An arginine in a loop near the target's C-terminus anchored one edge of this site, where it was cupped by the backbone of a 93-residue helical minibinder. The target was the DUF427 domain-containing protein from Nonomuraea terrae, possibly just one domain of it. All structures and effects described here came from computer prediction, and none was measured.

Target sequence: MKAVAGETVVAEAANEAVVMMEGNVYFPPDSVVAGVLRDSATPYTCPWKGRAQYHDVLVGETVLNDGAWSYPDVNKSAAARVGRDFSGYVAFDGRQVRIEV

Starting binder sequence: GKKELIEKLAEIFKEKLKEYIRAYKKGSPSKYQKFKSFLYSLMFDVFEKFGVRNFAVVEKVFQSFLETARKGKGEYAIEKFKSRLEEIFSELQ

That arginine, the target's Arg95, met the end of the binder's first helix and the following loop. The second helix ran past the target's Tyr54, Tyr44 and Glu22 toward Trp48 and Arg81, while the third covered Met21 and Val82. Each trial made one substitution in the running best and was compared with it.

Trial 1, p.Glu59Thr, decreased predicted affinity. In the binder's third helix, Glu59 had lain against the target's Met21 and hydrogen-bonded to the backbone of Glu22. Threonine kept no lasting contact, probably because it was too short to reach. The starting design remained the running best.

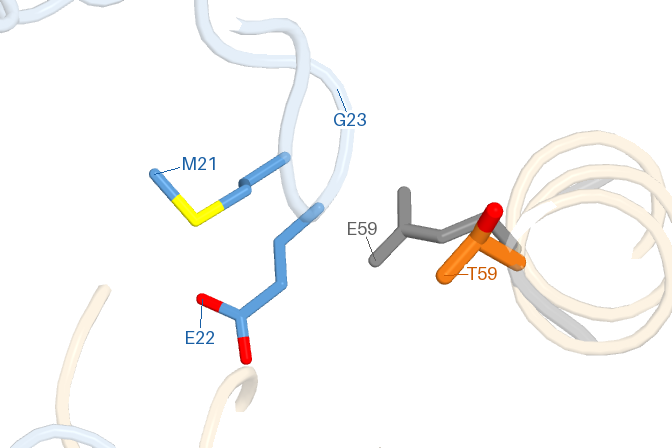
The p.Glu59Thr substitution near the target's Met21, Glu22 and Gly23, with the old side chain gray, the new one orange and target residues blue. In every panel, a dashed line is a polar contact in that particular model; the text follows the consensus of the predictions, so the two can differ.

Trial 2, p.Tyr40Phe, brought a large predicted gain. Tyrosine at this second-helix position had rested on the target's Glu22, and phenylalanine reached Trp48 as well, a contact the binder's Phe44 gave up. The binder's Tyr32 and Lys36 also gained hydrogen bonds to the target's Asp93 and Asn24, respectively. Removing the hydroxyl may have let the ring settle against the tryptophan without burying a polar group. This became the running best.

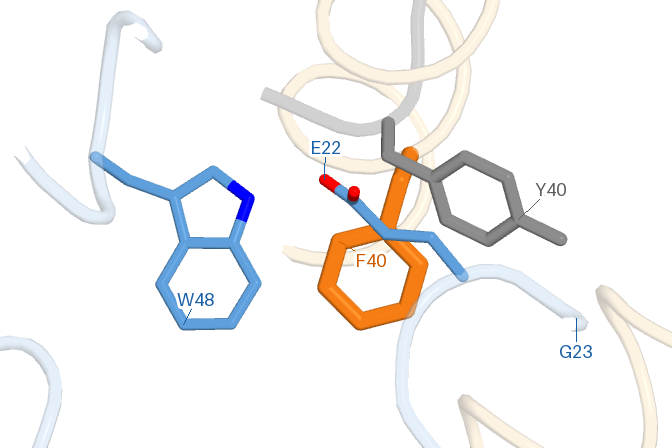
Close-up of p.Tyr40Phe with the target's Glu22, Gly23 and Trp48.

Trial 3, p.Tyr24Asn, came out behind in the prediction. The binder's backbone at this first-helix position still hydrogen-bonded to the target's Arg95, but the side chain no longer lay against it. An aromatic ring makes a good platform for arginine, which the small amide presumably could not replace.

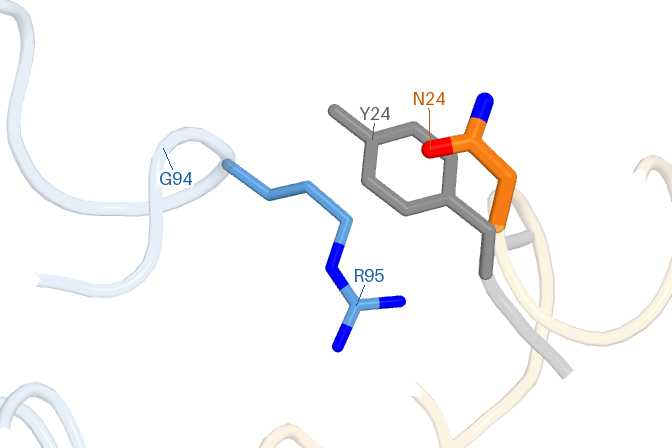
The p.Tyr24Asn substitution beside the target's Gly94 and Arg95.

Trial 4, p.Gln63Glu, had a negative predicted effect. Glutamine in the third helix had only grazed the target's Met20 and Gly23, whereas glutamate sat against Gly23. Closer contact did not help, perhaps because it brought a negative charge near the target's acidic Glu22.

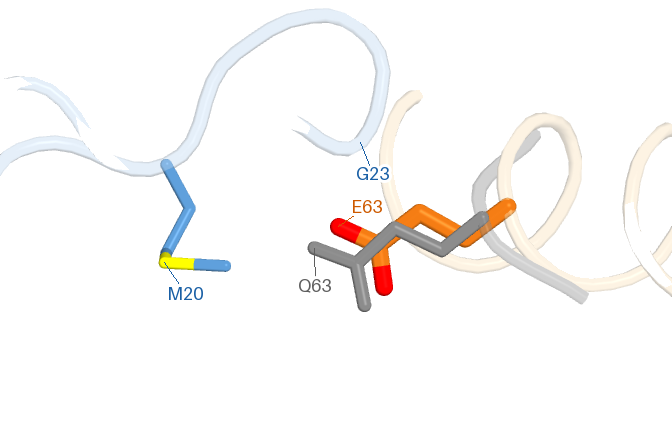
Binder position 63 in p.Gln63Glu, with the target's Met20 and Gly23.

Trial 5, p.Ser37His, caused a large predicted loss. Serine, in the middle of the second helix, had hydrogen-bonded to the target's Glu22 and touched Pro47. Histidine both bonded to and pressed against Glu22 and Tyr44, while the binder's Lys36 shifted toward the target's Gly23. Despite the added contacts, the ring may have crowded a tight spot.

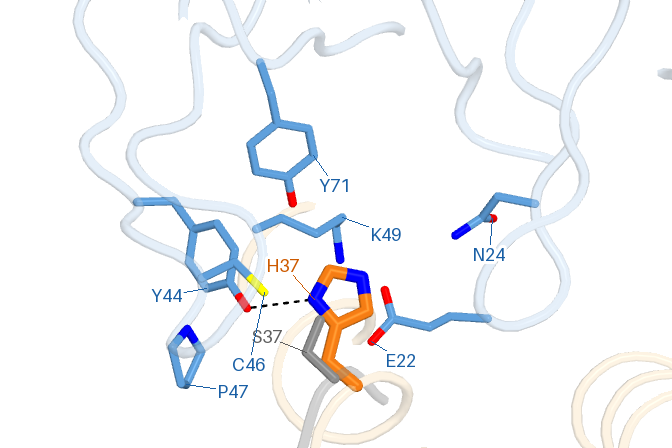
The p.Ser37His substitution among target residues including Glu22, Tyr44, Pro47 and Lys49.

Trial 6, p.Gly74Val, left predicted affinity essentially unchanged. Neither residue in this binder loop made steady contact with the target, consistent with a position outside the interface. Glycine stayed.

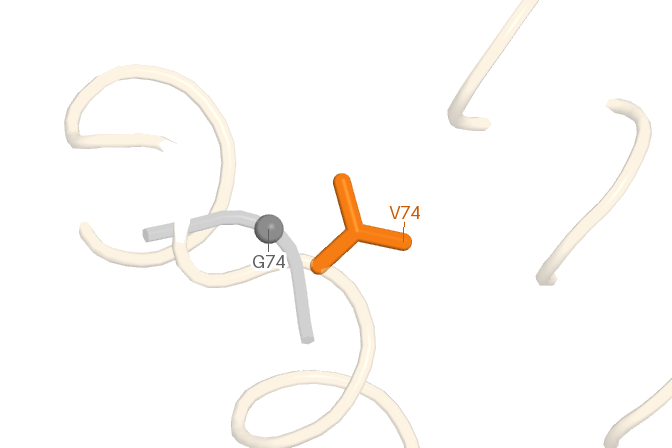
Close-up of p.Gly74Val, with no target residue near enough to be drawn.

Trial 7, p.Ser30Gly, lowered predicted affinity. Near the start of the second helix, serine had nestled against the target's Tyr54, but glycine merely brushed Tyr54 and Tyr44. The neighboring binder residues Gly27, Pro29 and Tyr32 also lost contacts with the target's Arg95, Asp66 and Asp93, respectively. Glycine's flexibility may have loosened this end of the helix.

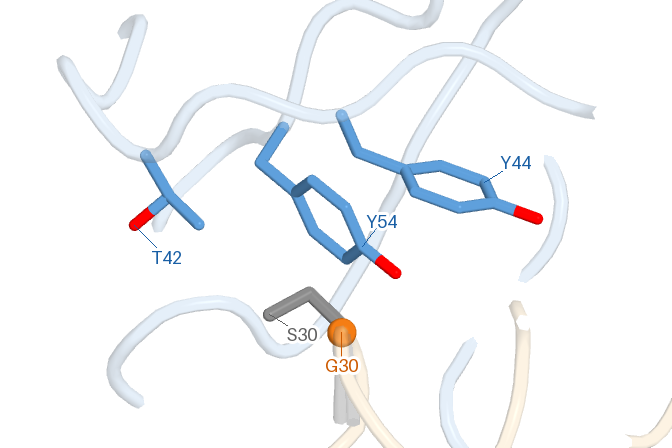
The p.Ser30Gly substitution near the target's Thr42, Tyr44 and Tyr54.

Trial 8, p.Phe44Trp, was neutral in the prediction. Both rings lay against the target's Arg81 from the binder's second helix, and the larger one found no additional partner. Either aromatic seemed adequate, and phenylalanine was retained.

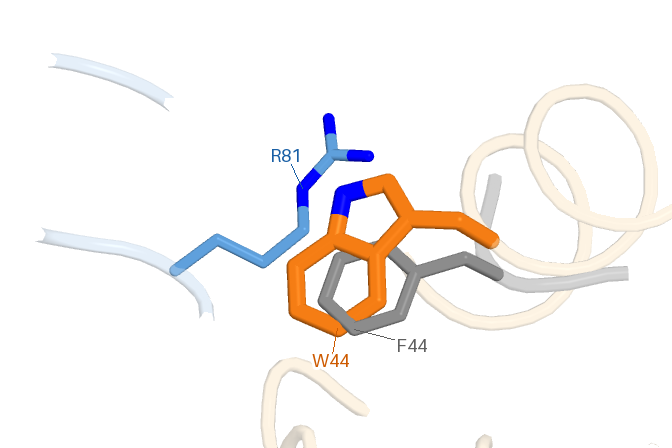
Close-up of p.Phe44Trp against the target's Arg81.

Trial 9, p.Phe55Trp, fell far behind in the prediction. Phenylalanine in the third helix had occupied a largely hydrophobic patch formed by the target's Met21, Trp48, Arg81 and Val82. Tryptophan touched the same residues, so the contacts alone did not explain the loss. A poorer fit for the bulkier ring was one possibility.

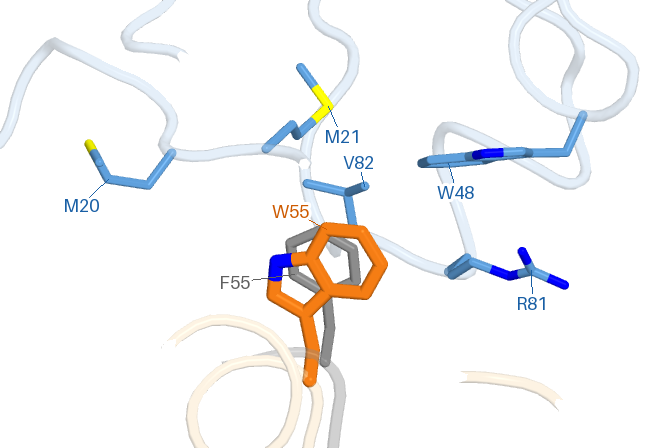
The p.Phe55Trp substitution amid the target's Met20, Met21, Trp48, Arg81 and Val82.

Trial 10, p.Ser41Trp, made no appreciable difference to predicted affinity. Serine in the second helix had hardly reached the target's Trp48. Tryptophan leaned on Trp48 and Arg81 and hydrogen-bonded to Glu22, but the binder's Pro29 and Tyr32 let go of the target's Asp93. These changes may have canceled out, and serine stayed.

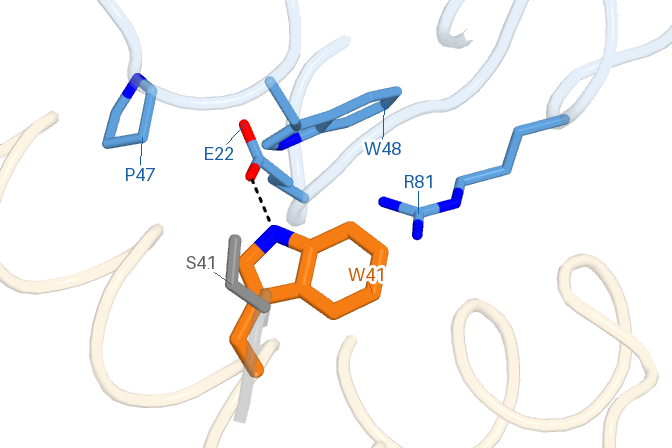
Close-up of p.Ser41Trp with the target's Glu22, Pro47, Trp48 and Arg81.

Trial 11, p.Phe38Leu, increased predicted affinity. Phenylalanine had no consistent target partner, while leucine met the target's Pro47. The binder's Gln33 also gained a hydrogen bond to the target's Glu22, although Tyr32 lost hold of the target's Asp93. The smaller hydrophobic side chain may have seated the second helix better against the proline-bearing loop. The substitution joined p.Tyr40Phe in the running best.

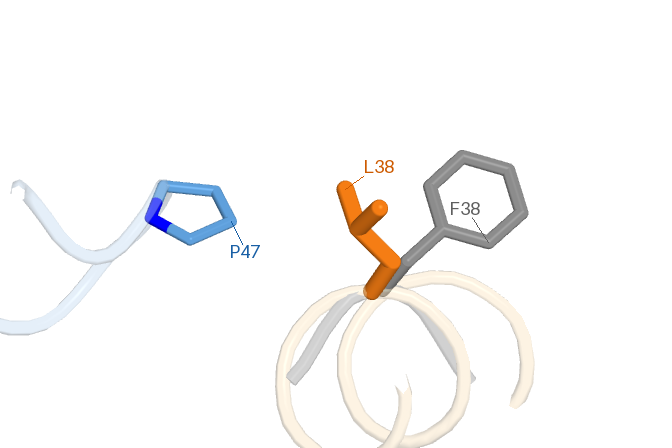
The p.Phe38Leu substitution next to the target's Pro47.

Trial 12, p.Lys34Met, produced a predicted loss. Lysine in the second helix had lain along the target's Tyr44, whereas methionine engaged it through a hydrogen bond from the binder's backbone. The binder's Ser41 and Asp45 gained polar contacts with the target's Arg81, but Gly27 and Pro29 lost theirs with the target at the opposite end. Lysine's packing may have helped keep the helix evenly seated.

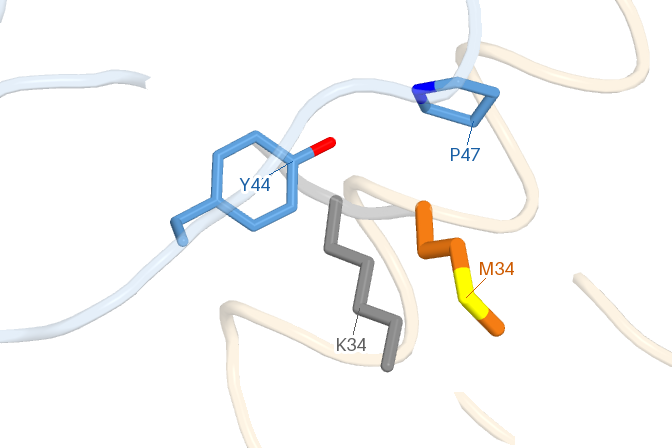
Close-up of p.Lys34Met with the target's Tyr44 and Pro47.

Trial 13, p.Ser37Tyr, reduced predicted affinity. Serine's hydrogen bonds to the target's Glu22 and Tyr44 gave way to ring contacts with Glu22, Cys46, Pro47 and Trp48. The binder's Gln33, Lys34 and Lys36 each lost an interaction too. As with histidine, a ring here seemed to disturb its surroundings, though size alone could not explain why histidine had the larger penalty.

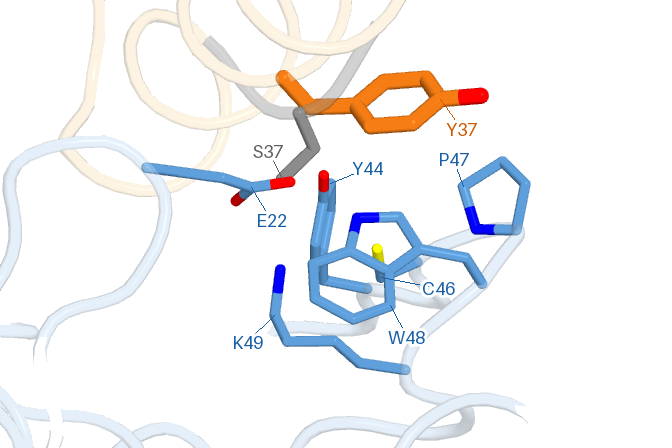
The p.Ser37Tyr substitution among target residues including Glu22, Cys46, Pro47 and Trp48.

Trial 14, p.Gln33His, came out ahead in the prediction. Glutamine in the second helix had hydrogen-bonded to the target's Glu22 and Asn24 and touched Tyr44 and Trp69. Histidine sat against Tyr44, Tyr54 and Trp69, with hydrogen bonds to Tyr54, Trp69 and Tyr71. A compact, polar ring plausibly suited this cluster of aromatics with polar edges. The substitution entered the running best, even though the binder's Ser37 and Leu38 no longer touched the target's Pro47.

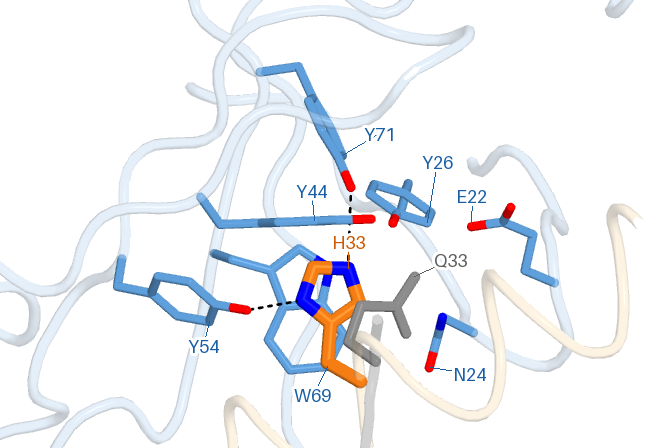
Close-up of p.Gln33His with target residues including Tyr44, Tyr54, Trp69 and Tyr71.

Trial 15, p.Ser37Ala, held predicted affinity about level. Alanine gave up serine's hydrogen bond to the target's Glu22 and only skimmed Glu22 and Tyr44, while the binder's Phe40 lost contact with the target's Trp48. Taken with the histidine and tyrosine results, this suggested that smallness mattered more here than the hydroxyl. Serine was kept.

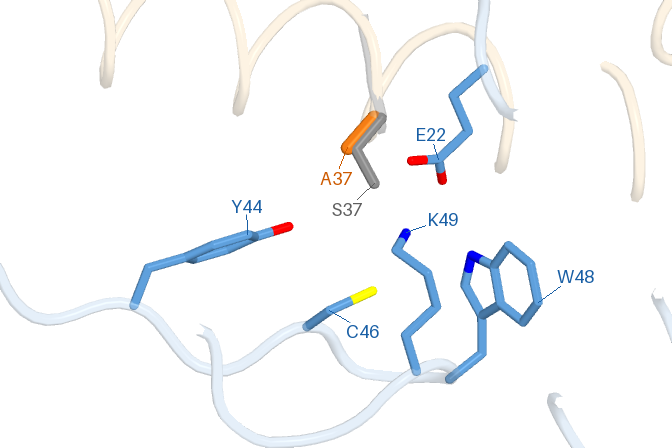
The p.Ser37Ala substitution near target residues including Glu22, Tyr44 and Trp48.

Trial 16, p.Lys34Tyr, had a negative effect on predicted affinity. Like methionine, tyrosine traded lysine's packing on the target's Tyr44 for a backbone hydrogen bond, and it also touched Pro47. The binder shifted on the target, and its Ala23 and Tyr24 released the target's Arg95. Both replacements for lysine thus weakened contacts at that anchor, which may account for their predicted losses.

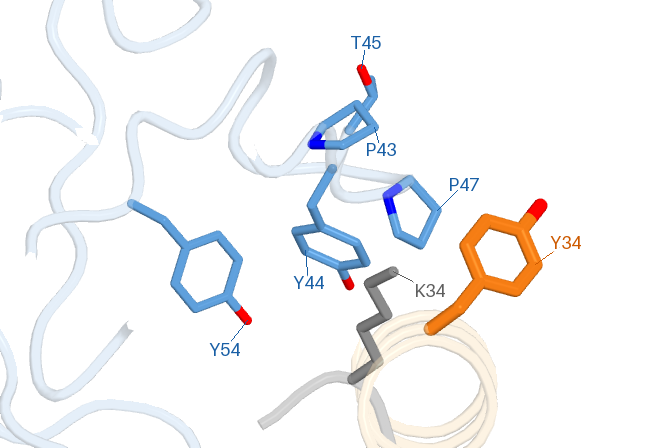
Close-up of p.Lys34Tyr with target residues including Tyr44, Pro47 and Tyr54.

The best design overall carried p.Gln33His/p.Phe38Leu/p.Tyr40Phe. It showed a large predicted gain over the start, and its interface was modelled with confidence.

Final binder sequence: GKKELIEKLAEIFKEKLKEYIRAYKKGSPSKYHKFKSLLFSLMFDVFEKFGVRNFAVVEKVFQSFLETARKGKGEYAIEKFKSRLEEIFSELQ

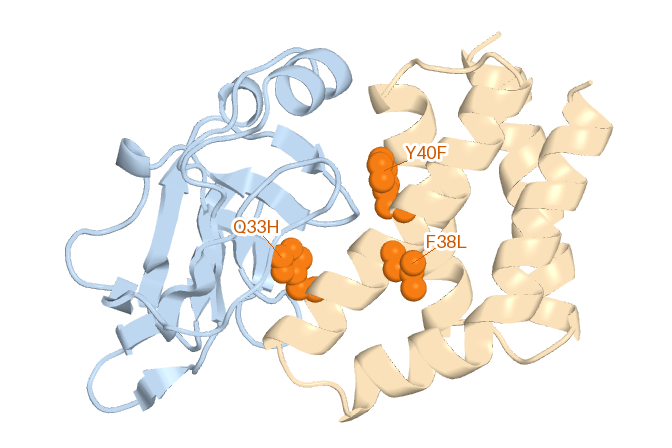
The whole final complex, with the target pale blue, the binder pale orange and the side chains that differ from the start as orange spheres.

For this target, the predictions favored a binder that cradled the target's Arg95 with the backbone of positions 23, 24, 27 and 28 and the rings of Tyr24 and Tyr32. Along the second helix, they favored serine over glycine at 30, histidine at 33 for the target's aromatic cluster, lysine at 34 against Tyr44, and serine or alanine at 37. Leucine was preferred to phenylalanine at 38, although its contact with the target's Pro47 did not persist.

The rest of the interface called for phenylalanine at 40 by the target's Glu22 and Trp48, an aromatic at 44 against Arg81, phenylalanine at 55 in the Met21 patch, and glutamate's reach at 59. The predictions argued against rings at 37, tryptophan at 55, a negative charge at 63, and added contacts that came at the expense of the hold on the target's Arg95.